Sequence edits in a minibinder designed against a NO VEIN C-terminal domain-containing protein

The target was a Protein NO VEIN C-terminal domain-containing protein from Bacillota, possibly represented here by a single domain. Its site comprised helices and adjoining loops near the N-terminus. All structures, and all gains, losses and neutral effects described here, were computed rather than measured.

Target sequence: MQGNYSLKADPIICERIIKEQIYILNDLQDINEIKNAFKQINVNMLEVLDSNEVLAQIKSKEIYLENEYSKIKTKESIIKAKEKVIEYLEELIVEINNISSILNDEISQEVAITIIKRILNNFYAHIETMYEQPTHGRAGITKEKLDNIKIVNEYDVQRILYSLIKPVFPEARVEVSNDTGFSTVRYDIFIEKYSIIIEVKCTRVSMTERSLTEEIGADIYHYEYSNIFFFIYDKEKIIKNKVAFENTYNKSFNEKSIITTIIQPINL

Starting binder, 73 residues: SELARRREANMEALRQLSQSAFITRGRIKALEDSGDKDEAEIARLKAELKALQPEFMATANDYFRVVKALRAQ

This is the structural model for those sequences.
Amino acid sequence: MQGNYSLKADPIICERIIKEQIYILNDLQDINEIKNAFKQINVNMLEVLDSNEVLAQIKSKEIYLENEYSKIKTKESIIKAKEKVIEYLEELIVEINNISSILNDEISQEVAITIIKRILNNFYAHIETMYEQPTHGRAGITKEKLDNIKIVNEYDVQRILYSLIKPVFPEARVEVSNDTGFSTVRYDIFIEKYSIIIEVKCTRVSMTERSLTEEIGADIYHYEYSNIFFFIYDKEKIIKNKVAFENTYNKSFNEKSIITTIIQPINL
Amino acid sequence: SELARRREANMEALRQLSQSAFITRGRIKALEDSGDKDEAEIARLKAELKALQPEFMATANDYFRVVKALRAQ
């Protein structure tokens, strides 16, 4: 029965509270204030999260951080402790979003994949309508302001793409780190419920098709999830044969499905 | 019920306080990025933001206390 979580705490409100706590922690410099703030949010989360796995993780992390706080003696150590507390709070947001997704989700994995494909394939429609079309003469969003916005690198593409995905998949996250036991893997855009990773590439003047291929190959090797999307904003037009490039990487095998979308900006 | 109404009031207060904090942070960011930095105004806005935090956290703590009470029913 899904009612216990939906009847008790609102996950959106919980996420807002945790995000504000992160802002407060960034301003704190006294170890006792940091310690007290951390203990208070943990007590509150134990009252609203009804998952034995989540509760065990909270307890384990609380004990770990309490021990580390007793050792802190320098300004640099306090900063590092804050970073670990903030990392923990960001993980807690992930857990809350996962619980909310389980309770409220009506979308199948197949439909989610189709929606992501549509967003990626129509990315330039957003660029055209938001940035390239004329603005209203009385608008505060002026043509001059929009013309100063440039897509320079993959982080610009990622920001725009994430803003298109987030309304449809509120649980989507960016720049997620995952410790695999060998190394820390970072995902550009991640939707855990559907095992979807979206990796964003933006071609640069110095980049070659070979170097792009090497980056993609490295990403595929390290990823453990089954639905991998490569979104390639080829503004430098280094890919000469889009179909051949996509066929190299558009494949399925037992644990992974790889889908590549290449956008080459239109010269208008 | 009274607890349910209090929960909703807390949620609305938290939404409004979040919005105020977001707007204030945006104004600070805009001033910090400008070529004509108004350091006195930045400091005033940072103090305003910091003044919101005790109310936000008190409301959040009351929200969780109300949620705990609702779970016990």

The starting binder used two helices. From the first, L14 lay against target I17, while R25 formed a salt bridge with target E20. From the second, F56, A60 and F64 also gathered around target I17. Each design was made by editing the running best, initially this binder, and edits were carried forward only where stated.

The predicted effect of F64→T on binding was a large reduction. The phenylalanine had nestled among target C14, I17, N44, M45 and V48, and the variant could not be placed reliably. Threonine probably covered too little of this largely nonpolar patch in the starting arrangement.

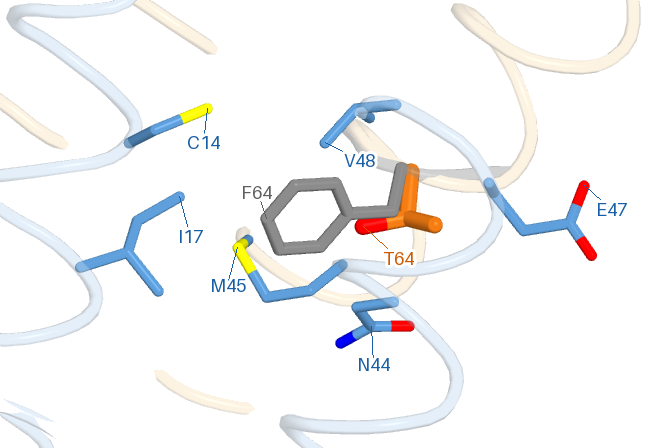
F64→T overlaid on the earlier pose near target I17, M45 and V48, with the old side chain gray, the new one orange and target residues blue. In every panel, a dashed line is a polar contact in that particular model; the text follows the consensus of the predictions, so the two can differ.

With I23→Q, T24→V and A60→S, the modelled association seemed to deteriorate. Binder positions 23 and 24, in the first helix, made no consistent contact before or after. Serine retained alanine's contact with target I17, where a hydroxyl may have been unwelcome, although its effect was not isolated.

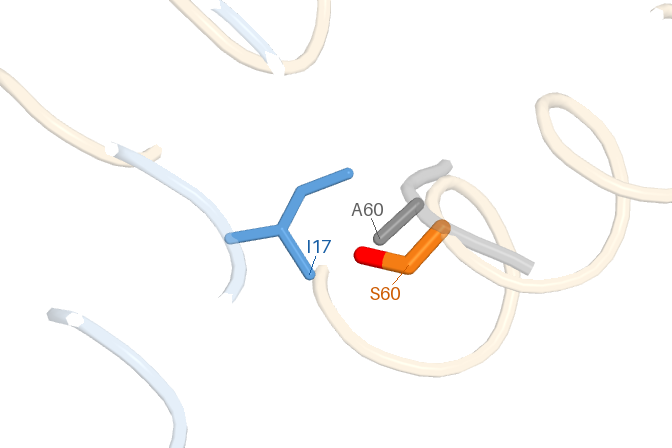
A60→S beside target I17.

In the variant combining R25→F, Q53→I and F64→Y, predicted recognition of the target was far poorer. No dependable pose emerged. The edits removed the charge paired with target E20, replaced a second-helix glutamine resting on target I24 and added a hydroxyl to the ring beside target I17. Any of these could have contributed.

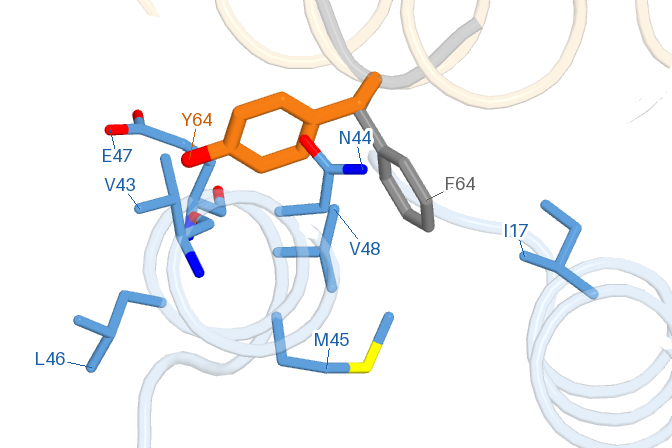
F64→Y overlaid on the earlier pose near target I17, N44, M45 and V48.

In the F56→E variant, the computed bond with the target was far weaker than in the running best. The ring had rested on target I17 and E20, and without it the binder's placement became uncertain. Glutamate likely sacrificed nonpolar packing while repelling target E20.

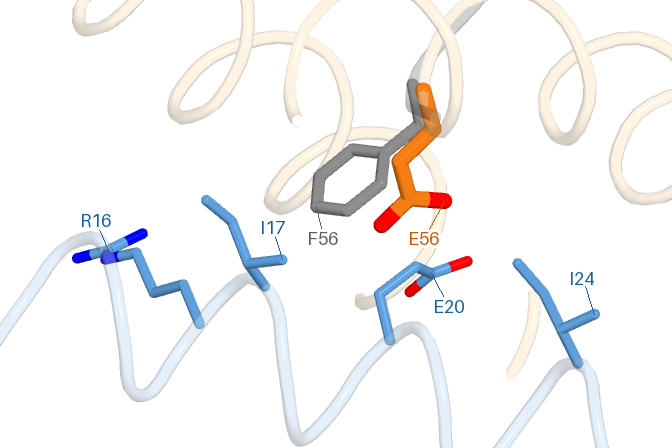
F56→E overlaid on the earlier pose near target I17 and E20.

The effect of R71→E, judged against the running best, was a reduction in predicted binding. At the end of the second helix, glutamate still touched target K8 but could not donate arginine's hydrogen bond to the target E47 backbone. Hydrogen bonds from binder R7 and N61 also disappeared, and new contacts elsewhere apparently did not compensate.

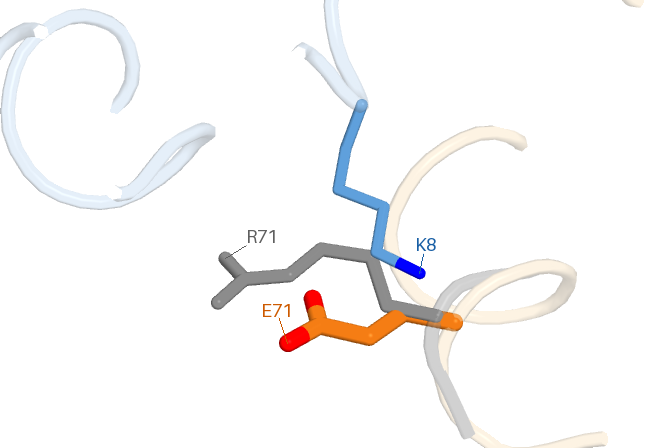
R71→E beside target K8, in the new pose.

With M11→G, I23→Q and T24→V, the modelled association seemed to improve, and this design became the running best. In the first helix, methionine had covered target D10 and I13, whereas glycine only grazed the latter. Binder Q23 brushed target H222, and binder V24 had no regular partner. Salt bridges appeared from binder E12 and R15 to target R173 and E192, respectively, and binder S18 hydrogen-bonded to target R16. Removing bulk may have let the helix settle differently, but no single edit could be credited.

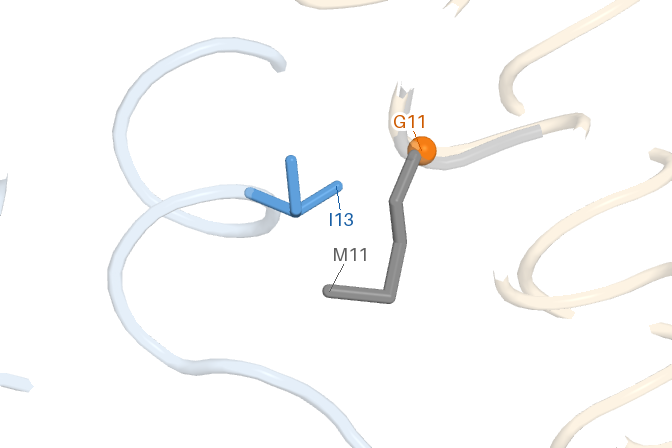
M11→G beside target I13, in the new pose.

In the F22→R variant, predicted recognition was poorer. This first-helix phenylalanine had lain against target Y223 and E224. Arginine lost that packing and brought a positive charge near target R16, which also lost its hydrogen bond with binder S18. Repulsion was a plausible cause.

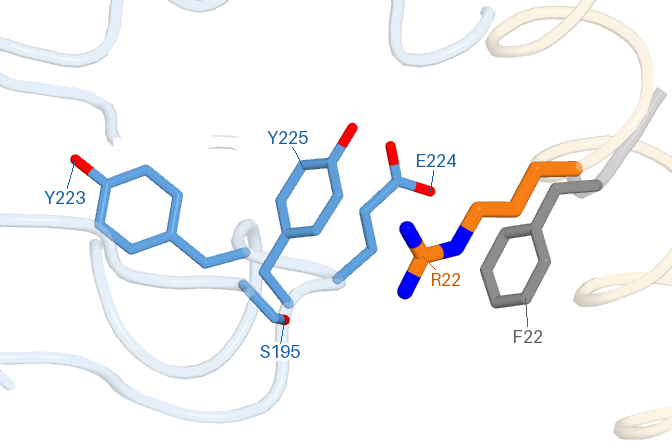
F22→R near target Y223 and E224.

In the A21→P variant, the bond was predicted to be weaker than in the running best. Both residues only skimmed target E20, but the binder shifted and lost its salt bridges to target R173 and E192. Proline, lacking a backbone amide hydrogen, may have distorted the first helix.

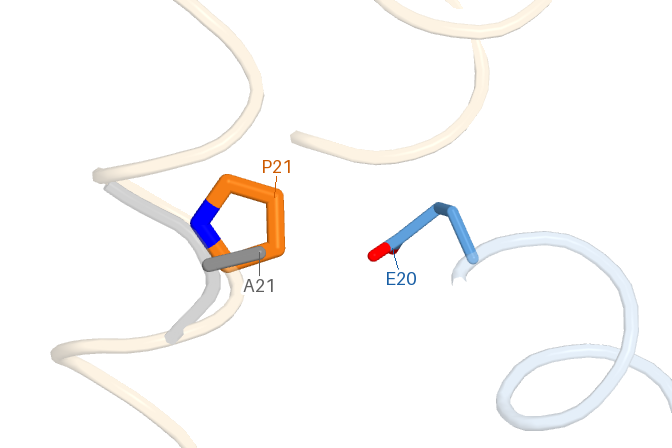
A21→P beside target E20, in the new pose.

The computed effect of P54→N on binding was an improvement, and the edit was carried forward. Neither residue consistently touched the target. Nearby, binder Q53 gained a hydrogen bond to target E20 and binder F56 reached target R16, although binder M57 left target I24. Removing proline may have relaxed the second helix and repositioned these neighbours.

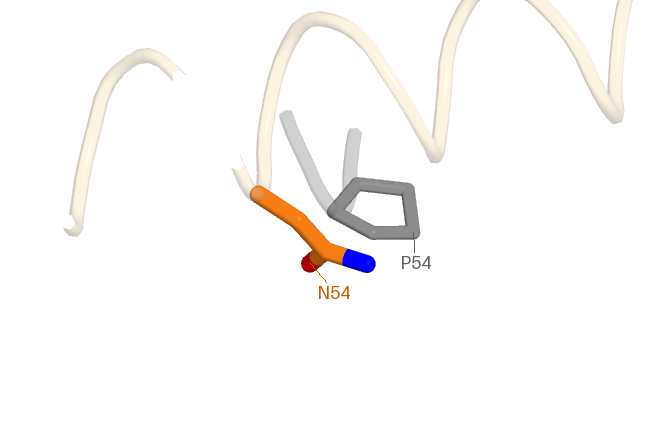
P54→N, with no target residue close enough to draw.

With F22→E, the modelled association seemed to hold, and the running best stayed unchanged. Packing against target Y223 and E224 gave way to a glancing contact with target Y23. The binder shifted, and its M57, F64 and K68 gained contacts that perhaps offset the loss. The ring thus appeared dispensable, suggesting that arginine's charge had been the earlier difficulty.

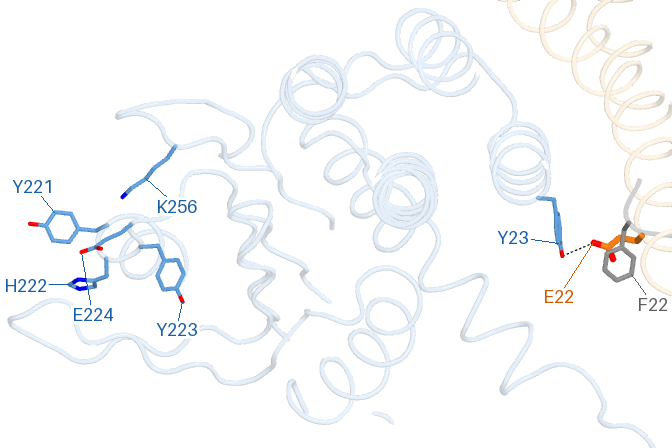
F22→E near target Y23, Y223 and E224.

In the G11→Q variant, predicted recognition was intact but about the same, so glycine was retained. Glutamine restored packing against target I13, while binder Q23 lost a hydrogen bond to the target H222 backbone. A very small residue therefore did not seem essential here.

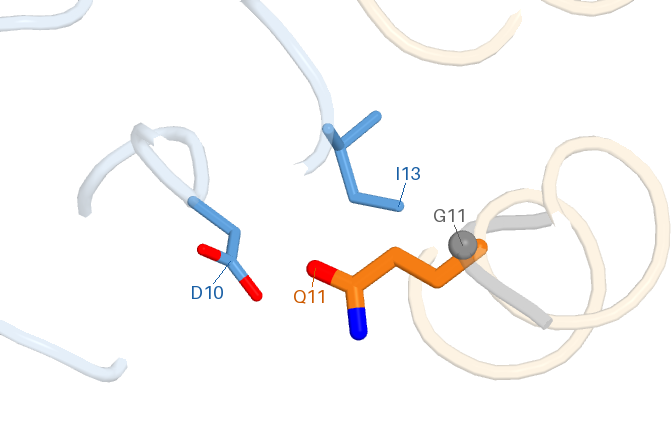
G11→Q near target D10 and I13.

In the variant combining Q53→R, Y63→I and F64→N, the computed bond was far weaker than in the running best. The binder adopted a different pose. Arginine traded the hydrogen bond with target E20 for a salt bridge with target D27. Tyrosine's hydrogen bond to the target D10 backbone and its contact with target I13 were lost, and binder I63 and N64 both lay against target V43 instead. Removing adjacent aromatic residues probably unseated the second helix, though the edits were not separated.

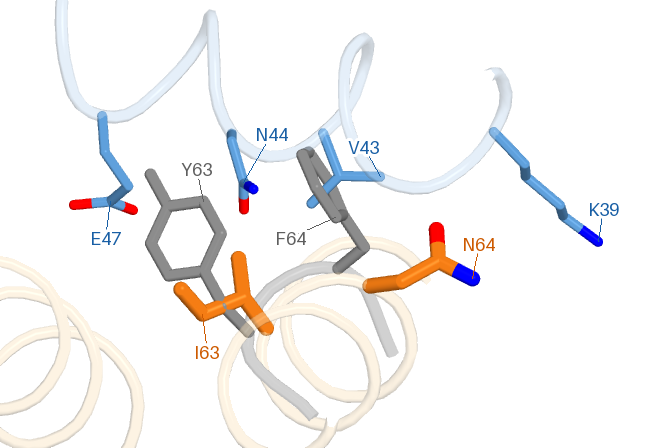
F64→N and Y63→I near target V43 and E47, in the new pose.

The predicted effect of F56→R on binding was a large reduction. Phenylalanine had spanned target R16, I17 and E20, whereas the variant had no convincing placement. Since both charges had now fared badly, this position likely needed a nonpolar surface despite its charged neighbours.

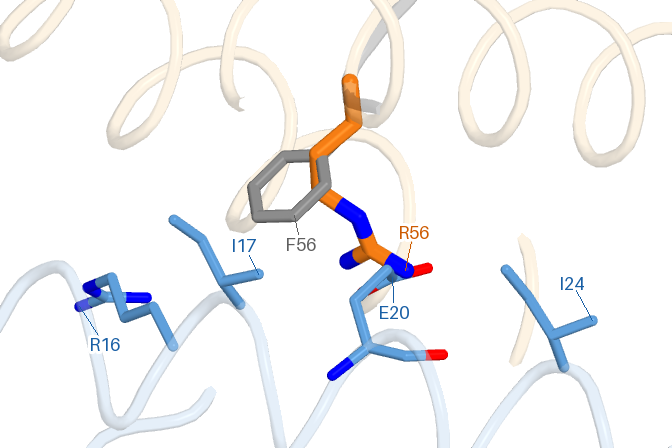
F56→R overlaid on the earlier pose near target R16, I17 and E20.

With R25→L, the modelled association seemed to deteriorate sharply. Arginine had paired with target E20 while leaning on target Y23, and its replacement left the complex poorly defined. Leucine could offer packing, but presumably could not make up for the salt bridge.

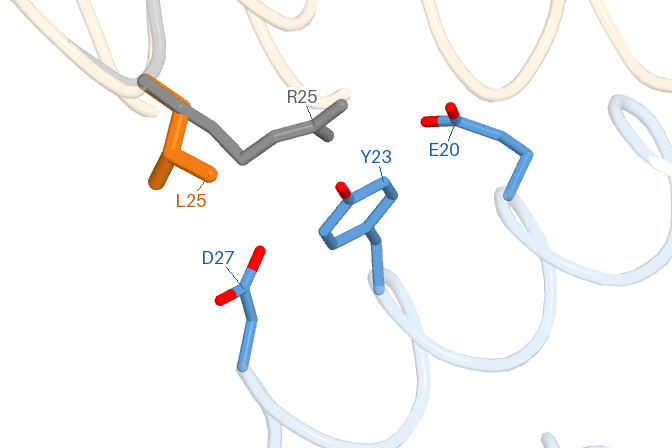
R25→L overlaid on the earlier pose near target E20, Y23 and D27.

When F64→T was made in the current running best, predicted recognition was better, and the edit was kept. The binder shifted, and threonine gave up the ring's contacts with target C14, I17 and V48, lying against target N44 and M45 and hydrogen-bonding to target N42. Binder N61 also bonded to that asparagine, binder Y63 reached target I17, and binder M57 regained target I24. The same edit had been very damaging at the start, so the intervening edits probably made this arrangement accessible.

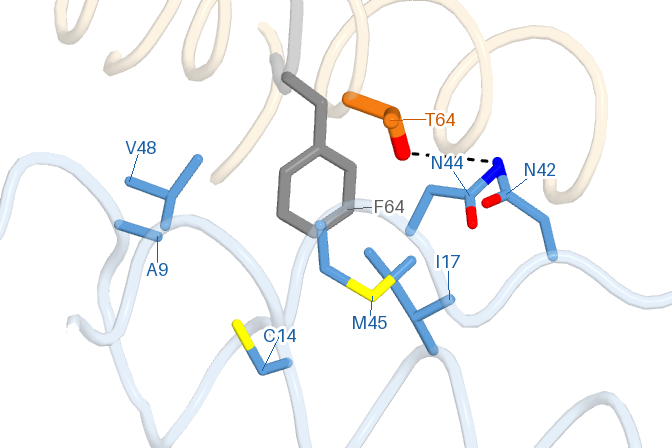
F64→T near target I17, N42, N44 and M45.

In the R25→V variant, the bond was predicted to be far weaker than in the running best. Arginine had still engaged target E20 and Y23, and no reliable pose was found with valine. As with leucine, a shorter, uncharged side chain seemed unable to substitute.

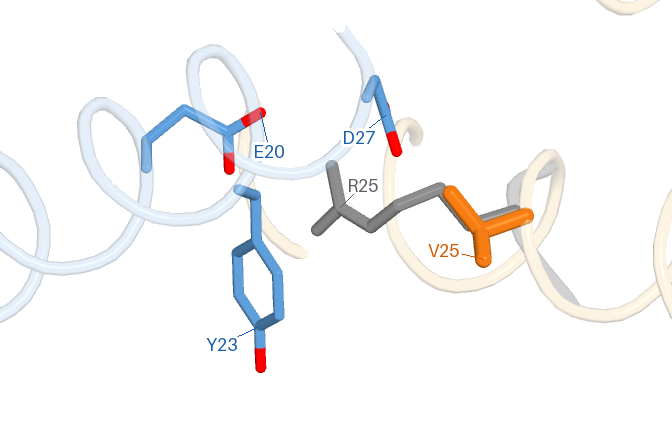
R25→V overlaid on the earlier pose near target E20, Y23 and D27.

The combined effect of Q23→E, A60→S and T64→F on computed binding was a large reduction. Binder position 23 remained without a regular partner, and serine still met target I17. Phenylalanine contacted target A9, C14, I17 and V48, but the binder shifted, both hydrogen bonds to target N42 vanished and binder Y63 left target I17. Losing that network may have mattered, although the serine and the added charge could also have contributed.

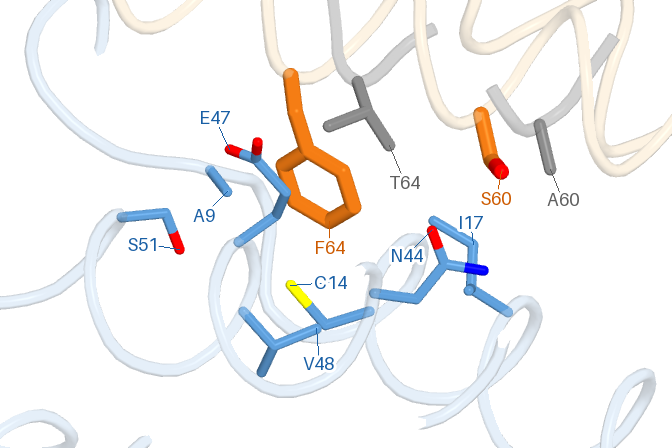
T64→F and A60→S near target A9, C14, I17 and V48.

The best design overall carried M11→G, I23→Q, T24→V, P54→N and F64→T. It was predicted to bind far better than the starting binder, with a confidently modelled interface.

Final sequence: SELARRREANGEALRQLSQSAFQVRGRIKALEDSGDKDEAEIARLKAELKALQNEFMATANDYTRVVKALRAQ

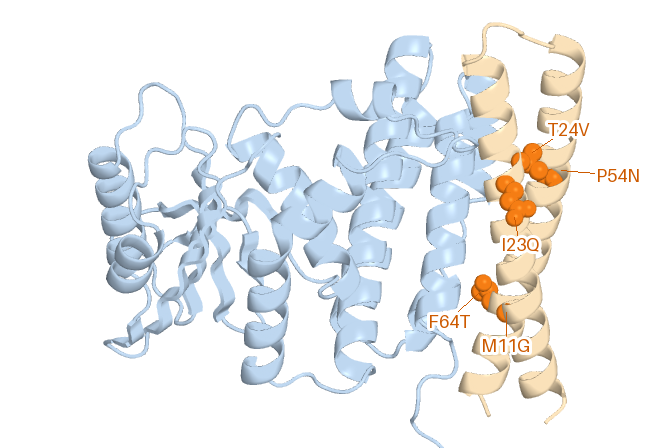
The final complex, with the target pale blue, the binder pale orange and side chains differing from the start as orange spheres.

Overall, the predictions favored arginine at binder position 25, paired with target E20, and phenylalanine at binder position 56, covering target I17 alongside binder L14, A60 and Y63. That tyrosine also bonded to the target D10 backbone, though it was never edited alone. At binder position 71, arginine was preferred to glutamate and ultimately paired with target D50. Binder position 64 depended on context, favoring phenylalanine initially and threonine once hydrogen bonding to target N42 was possible. Binder position 11 accepted glycine or glutamine, and position 22 phenylalanine or glutamate. Within the binder, the predictions argued against charge at 56, nonpolar replacements at 25, arginine at 22, helix prolines at 21 or 54 and, less certainly, serine at 60.